Biochemist: The target is an O-methyltransferase from Campylobacterales: MLELDFDKVIVGTFTGLYEISEQLESMGIPKAKIDVGYIELSVKARIVFLQDFAKISQHLEGSVAELGVYRGDFARYINESFRDKTLYLFDTFEGFTHSDVSKDSTMAHSLGAKHFANTSVELVLSKMPYKERCVIKKGWFPQSAVGLENERFCFVNLDCDLYEPILAGLRYFYPKMVKGGVILCHEYFSQGYVGVREAVMEFIAESSDEIYTLPIGDNLSIALIKT

The starting design is a nanobody, numbered sequentially along its chain: QVQLVESGGGLVQAGGSLRLSCAASGFTVIDYGNRWYRQAPGKEREWVAAIKLGSDNTYYADSVKGRFTISRDNAKNTVYLQMNSLKPEDTAVYYCNVRRTSSDEPAVEYWGQGTQVTVSA

Predicted starting complex, target first:
């Protein structure tokens, strides 16, 4: 139960999880009253899904990708789990655009284009255990994907949190997925990023393909399975 | 020529209902995913509802779920949007749209010109 008289502060966002926790501590809220446990379990579940999928999908052809890299925290696990595959990292590395933000939930609107500005290509690559396998695709998607027309993918993470980038990602990557490949859409079940769910539903509706979706156990992400 | 023509918009009081129609010519609506979008003044266009290509499955934006119903009359080559329990925030130009894509083919998409819906308090 959420309590309003400050017995505990429950952190309910994935983006900026530890930055928000540090901000709360700097405001004088004791660490013992800051509960990040639900978010930590959710993050662990998503990482375990990724690691287990990488193990069972070793036979699949194709590269891996992330759209919405931010500080590279999840990309690190993709790189490690698919160490023999090229990892394409798509981000502006300069934050959201105003048009992307204007179409999404109140949380995304309130944070604006500056929410994700705290990133760089150098920071992201410093976190990659196999950075020689990484290909940076800087710029606005899908324009940043020029040159990949014949590329195929076995795993793609869509972590843009906004309607238009998610829809563009689905439209670009799904036709390029190998059979048995997975597109992971973070925040699908989120109450704060409803644009993600709407983008997925819109994409499914426009496709002549039968698209299978499964929750992955983190209570937020959905997997789209290419068949 | 391909054409989508919306009709049925107008002024309605909050709590009221309207039925929008989208008549298609030059193609058959069942060969596409059928969609409605809306654009309020000063806002980006937003998706409202869809019928999945190849089925009767329908999908709705959270803001309209339970109040709006998309449907299709194949004999009349027409898509409808029944809007109930209208709110002032539903005020927008409503566009019908068709789009078809597959794993192997580029998307084909057509838009209507739009019909105004105004919901007074």
């Amino acid at each position: 139960m959420l309590e309003l008289d400050f017995d505990k502060v429950i952190v309910g966002t994935f983006t900026g999880l530890y930055e928000i926790s540090e901000q709360l501590e700097s405001m004088g809220i004791p660490k013992a009253k800051i509960d990040v446990g639900y978010i930590e379990l959710s993050v662990k579940a998503r990482i375990v899904f990724l690691q287990d999928f990488a193990k069972i999908s070793q036979h699949l052809e194709g590269s891996v990708a992330e759209l919405g890299v931010y500080r590279g925290d999840f990309a690190r696990y993709i790189n490690e789990s698919f160490r023999d595959k090229t990892l394409y990292l798509f981000d502006t590395f300069e934050g959201f655009t105003h048009s992307d933000v204007s179409k999404d939930s109140t949380m995304a609107h309130s944070l604006g284009a500056k929410h994700f500005a705290n990133t760089s290509v150098e920071l992201v690559l410093s976190k990659m255990p196999y950075k020689e396998r990484c290909v940076i695709k800087k710029g606005w998607f899908p324009q940043s994907a020029v040159g990949l027309e014949n590329e195929r993918f076995c795993f793609v993470n869509l972590d843009c949190d906004l309607y238009e980038p998610i829809l563009a990602g689905l439209r670009y990557f799904y036709p390029k997925m190998v059979k048995g490949g997975v597109i992971l859409c973070h925040e699908y079940f989120s109450q704060g990023y409803v644009g993600v769910r709407e983008a997925v539903m819109e994409f499914i509706a426009e496709s002549s393909d039968e698209i299978y979706t499964l929750p992955i156990g983190d209570n937020l992400s959905i997997a789209l399975i290419k068949t | 020529q391909v054409q989508l023509v919306e009709s049925g918009g107008g002024l309605v009081q909050a709590g009221g209902s309207l039925r929008l129609s989208c008549a298609a010519s030059g193609f058959t609506v069942i060969d596409y995913g059928n969609r409605w979008y809306r654009q309020a003044p000063g806002k980006e266009r937003e998706w409202v509802a869809a019928i999945k290509l190849g089925s009767d499955n329908t999908y709705y934006a959270d803001s309209v779920k339970g109040r709006f119903t998309i449907s299709r009359d194949n004999a009349k080559n027409t898509v409808y949007l029944q809007m109930n329990s209208l709110k002032p925030e539903d005020t927008a130009v409503y566009y019908c749209n068709v789009r078809r894509t597959s794993s192997d083919e580029p998307a084909v998409e057509y838009w209507g010109q739009g019909t105004q819906v105004t919901v007074s308090a």

How does it sit?

Structural biologist: It lies along the target's acidic helix around Glu202 and Glu206 and the following loop, Ser207 to Asp209. The binder's framework residues Tyr37, Trp47 and Asp62 meet the helix, Arg35 and Arg99 form salt bridges to it, and CDR2 and CDR3 reach its end and the loop. All structures and outcomes here are computed rather than measured, with each effect judged from a model of the interface.

Biochemist: In CDR3, the binder's Ser103 hydrogen-bonds to the target's Asp209. What does S103T do?

Structural biologist: The predicted effect is negative. The model cannot place this design with confidence, so there are no contacts to interpret. Threonine keeps the hydroxyl, but its extra methyl may crowd or restrict the loop.

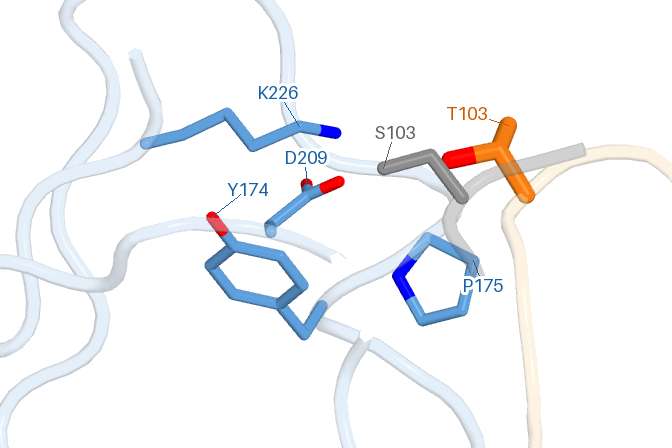
S103T near the target's Pro175, Asp209 and Lys226, with the old side chain gray, the new one orange and target residues blue. Only one of the repeated predictions is pictured each time, with dashes for its possible hydrogen bonds; the text counts only contacts that most of the models share.

Biochemist: Leu53 in CDR2 makes a backbone hydrogen bond with the target's Ala205 and rests against Ser207 and Ser208. What about L53V?

Structural biologist: Predicted binding is greatly improved, making this the best design so far. Valine keeps those contacts and also touches Glu206. A shorter side chain probably fits more snugly where the helix ends.

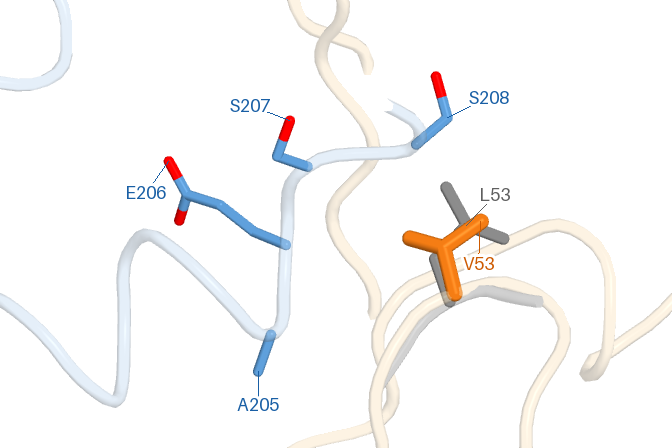
L53V beside target residues Ala205 to Ser208.

Biochemist: The binder's Arg99, in CDR3, forms a salt bridge with the target's Glu206 and lies against the like-charged Arg171. How does R99Y fare?

Structural biologist: It is expected to hurt badly. Tyrosine still touches both residues, but the salt bridge is gone. That pairing seems to be worth more than relief from repulsion by Arg171.

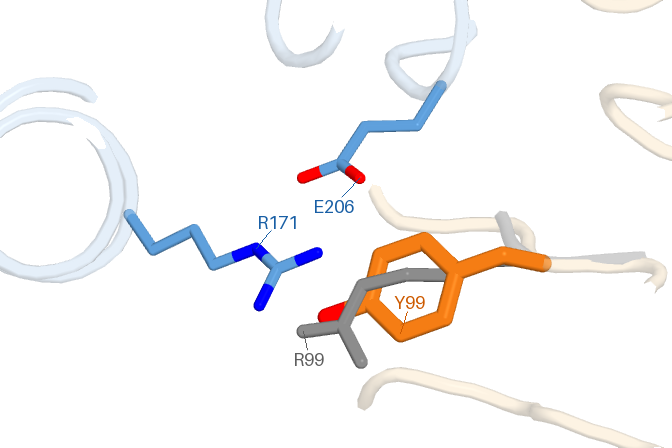
R99Y with the target's Arg171 and Glu206.

Biochemist: With Val53 in place, the binder's Ser103 hydrogen-bonds to the target's Asp209 and Lys226. And S103G?

Structural biologist: The predicted effect is positive, and Gly103 joins Val53 in the best design so far. Glycine only grazes Pro175 and Asp209, while the binder's neighboring Ser102 gains a hydrogen bond to the target's Ser208. Taken with the threonine result, this suggests that space or flexibility matters more here than a hydroxyl.

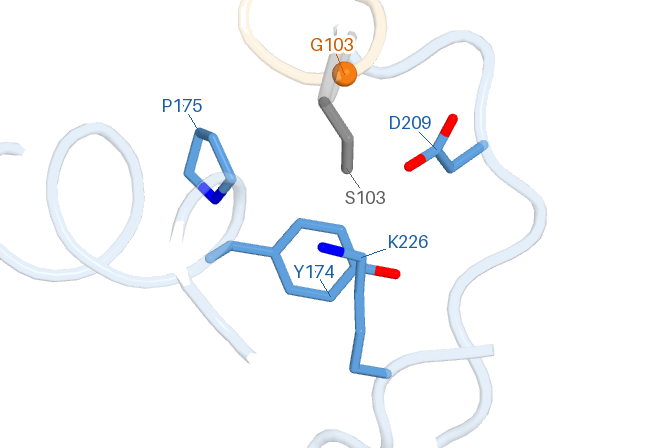
S103G near the target's Pro175, Asp209 and Lys226.

Biochemist: Lys52 in CDR2 hydrogen-bonds to the target's backbone at Ile204, Ser207 and Asp209, and leans on Ala205. What happens with K52R?

Structural biologist: Predicted binding is reduced. Arginine keeps the bonds to Ile204 and Asp209 but misses Ser207, and the binder's Val53 loses touch with Glu206, although some contacts form elsewhere. Lysine's compact amino group probably suits the backbone oxygens at this helix end better than a broad, flat guanidinium.

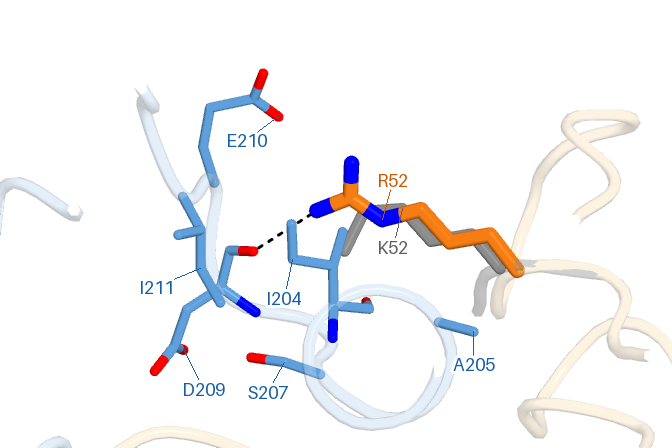
K52R among the target's Ile204, Ala205, Ser207 and Asp209.

Biochemist: Arg100 in CDR3 only brushes the target's Glu206 and Ser208. Does R100H matter?

Structural biologist: It is expected to hurt. Histidine makes the same faint contacts, and the binder's Val53 comes away from Glu206. Losing positive charge near an acidic surface may contribute, but the direct contacts do not explain the result.

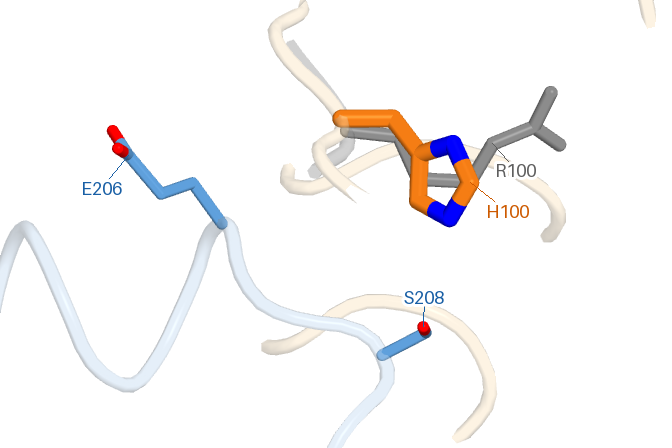
R100H near the target's Glu206 and Ser208.

Biochemist: The binder's Val53 bonds to the backbone of the target's Ala205 and touches Glu206, Ser207 and Ser208. What does V53I give?

Structural biologist: A negative predicted effect. Isoleucine keeps the backbone bond and both serine contacts but, like leucine, misses Glu206. Since it branches just as valine does, the smaller size is probably what favors valine.

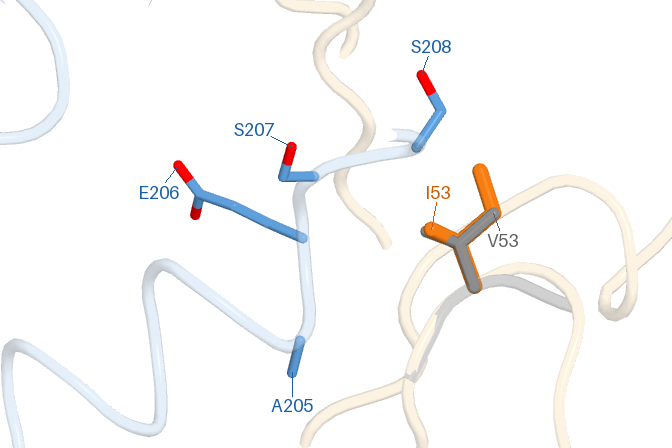
V53I beside target residues Ala205 to Ser208.

Biochemist: Back at the binder's Arg99, paired with the target's Glu206 and close to Arg171, what about R99L?

Structural biologist: Predicted binding is sharply reduced. Leucine touches Glu206 without a salt bridge, and the binder's Ser102 loses its bond to Ser208. As with tyrosine, bulk apparently cannot substitute for a polar interaction with that carboxylate.

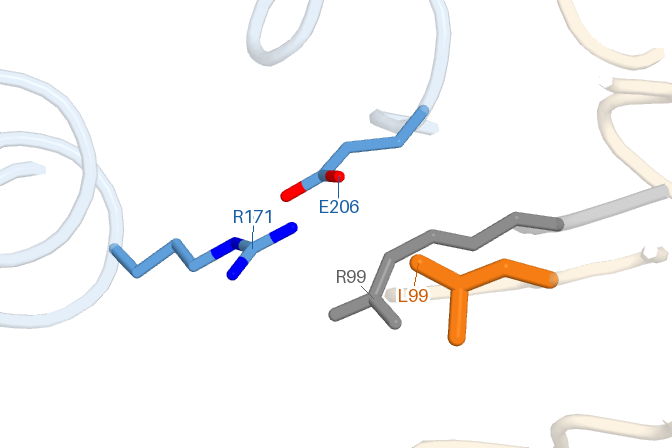
R99L with the target's Arg171 and Glu206.

Biochemist: Thr101 in CDR3 hydrogen-bonds through its backbone to the target's Glu206 and Ser208. How does T101E do?

Structural biologist: The predicted effect is negative. Those bonds disappear, as does the one from the binder's Ser102 to Ser208. The new carboxylate sits near Glu206, so repulsion probably pushes this stretch of CDR3 away.

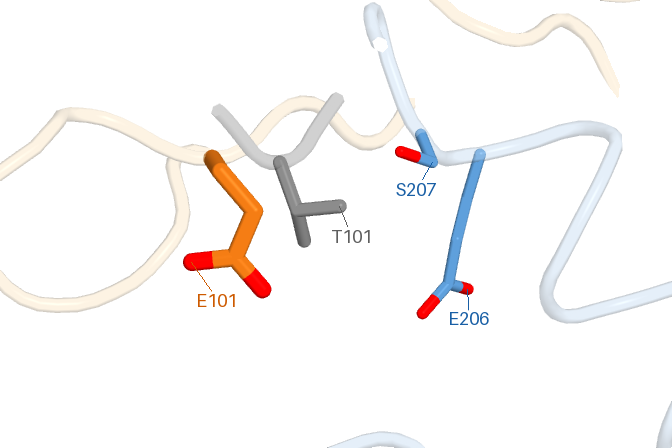
T101E beside the target's Glu206 and Ser207.

Biochemist: Tyr59 in CDR2 lies against the target's Met201 and Ala205. What follows from Y59E?

Structural biologist: This replacement is expected to hurt. The nanobody adopts a different pose, with glutamate touching Ala205 but not Met201. A charged group is probably a poor cover for that nonpolar patch.

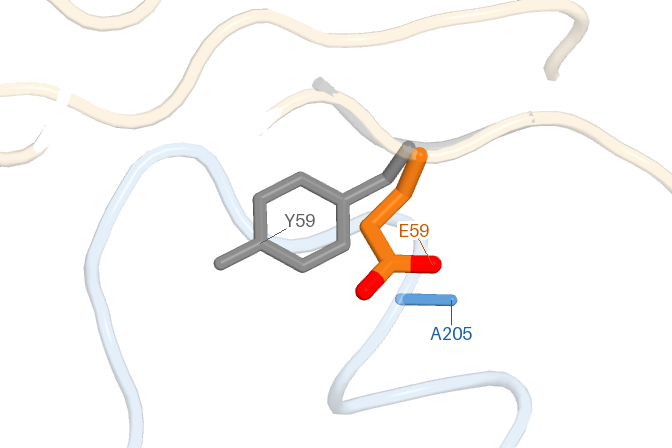
Y59E near the target's Ala205, with the old binder laid onto the new pose.

Biochemist: And the opposite charge, Y59R, in place of that same ring on Met201 and Ala205?

Structural biologist: Predicted binding is greatly reduced. No reliable pose emerges, so the contacts offer no explanation. With either charge unfavorable, the likely need is for tyrosine's broad, largely nonpolar face.

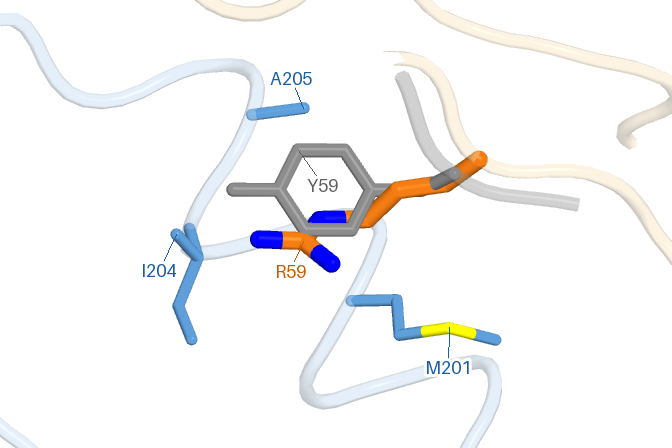
Y59R near the target's Met201, Ile204 and Ala205.

Biochemist: Arg35 in CDR1 forms salt bridges with the target's Glu202 and Glu206, and sits near Arg171. What does R35N do?

Structural biologist: It is expected to help, so Asn35 is carried forward with Val53 and Gly103 in the best design so far. Asparagine hardly reaches Glu202, and the binder's Val53 and Ser102 lose their contacts with Ser208. Lost contacts do not explain a gain. Perhaps removing a bulky positive group near Arg171 is worthwhile when the binder's Arg99 already pairs with Glu206.

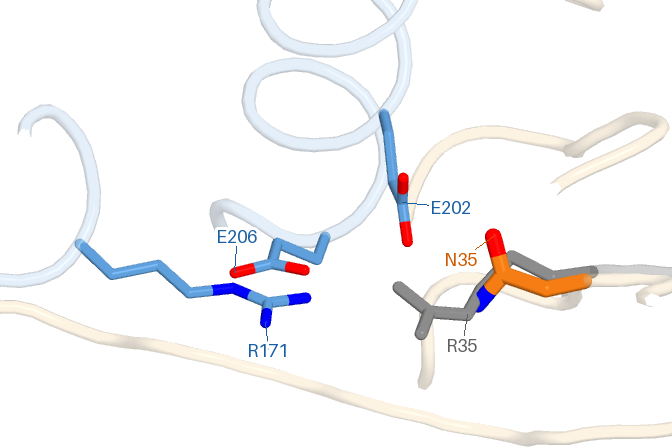
R35N with the target's Arg171, Glu202 and Glu206.

Biochemist: In that design, the binder's Arg99 still pairs with the target's Glu206 beside Arg171. What about R99S?

Structural biologist: The predicted effect is negative. Serine hydrogen-bonds to Glu206, and new contacts include a salt bridge from the binder's Glu109 to Arg171, while the binder's Asp62 loses its bond to Glu198. Keeping a polar link may explain why the drop is smaller than with tyrosine or leucine, though those designs still had Arg35.

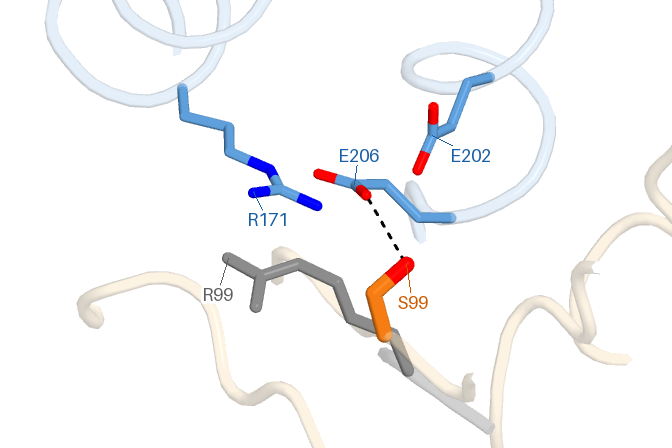
R99S with the target's Arg171, Glu202 and Glu206.

Biochemist: Ser102 in CDR3 now makes only glancing contact with the target's Ser208. How does S102R fare?

Structural biologist: Predicted binding is essentially unchanged, and Ser102 stays. Arginine rests against Ser208 but finds no salt bridge, which suggests that the position has room and contributes little through its side chain.

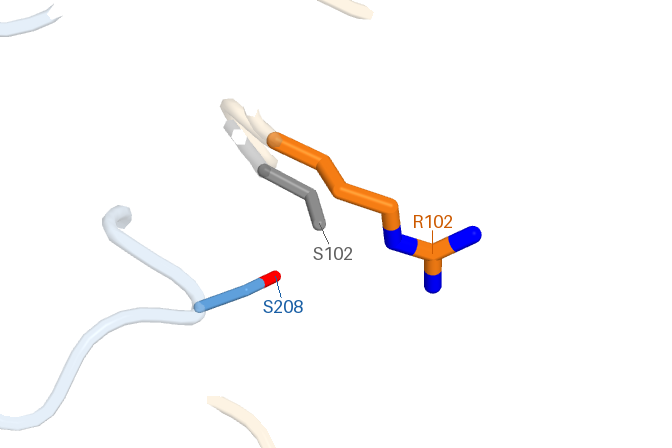
S102R beside the target's Ser208.

Biochemist: Gly33 in CDR1 is just within reach of the target's Ala205 and Glu206. What happens with G33L?

Structural biologist: It is expected to hurt severely. The model finds no convincing placement, so any reason is tentative. Leucine may collide with the helix or distort a loop that needs glycine.

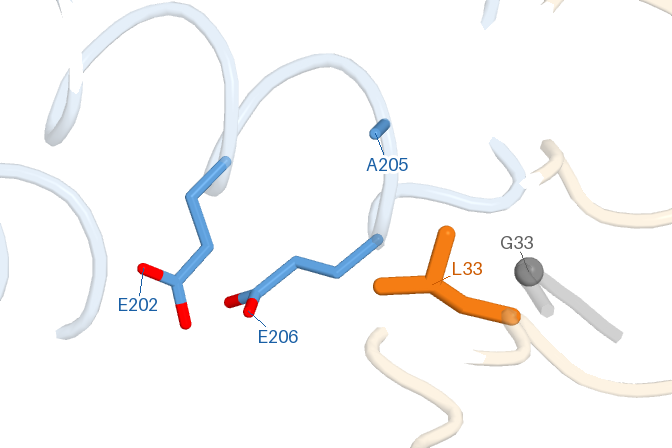
G33L near the target's Glu202, Ala205 and Glu206.

Biochemist: Which design comes out best overall?

Structural biologist: The one carrying R35N/L53V/S103G, with a confidently modelled interface and predicted binding far better than at the start. Its sequence is: QVQLVESGGGLVQAGGSLRLSCAASGFTVIDYGNNWYRQAPGKEREWVAAIKVGSDNTYYADSVKGRFTISRDNAKNTVYLQMNSLKPEDTAVYYCNVRRTSGDEPAVEYWGQGTQVTVSA

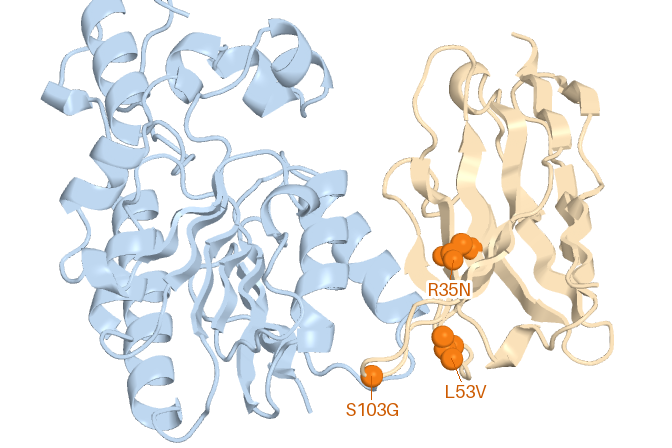
The whole final complex, with the target pale blue, the binder pale orange and the side chains that differ from the start as orange spheres.

Biochemist: So what does this target want from a binder?

Structural biologist: The predictions favor a close fit around the end of the acidic helix. On the binder, that means Lys52 bonding to the target's backbone, a compact valine at 53, an aromatic Tyr59 over Met201 and Ala205, Arg99 paired with Glu206, and Thr101 holding its backbone against Glu206 and Ser208. The binder's Tyr37 on Glu202, Trp47 along the helix, Asp62 paired with Arg197 and Asp104 paired with Arg152 complete the modelled interface, though their importance is untested.

The predictions also favor glycine at binder positions 33 and 103, asparagine over arginine at 35, and arginine over histidine at 100, while 102 tolerates a large side chain. They argue against extra bulk at 33, 52, 53 or 103, either charge at 59, an acid at 101, and giving up the salt bridge at 99. Positive charge is favored only in particular places, even on this acidic surface, and more contacts do not always mean better predicted binding.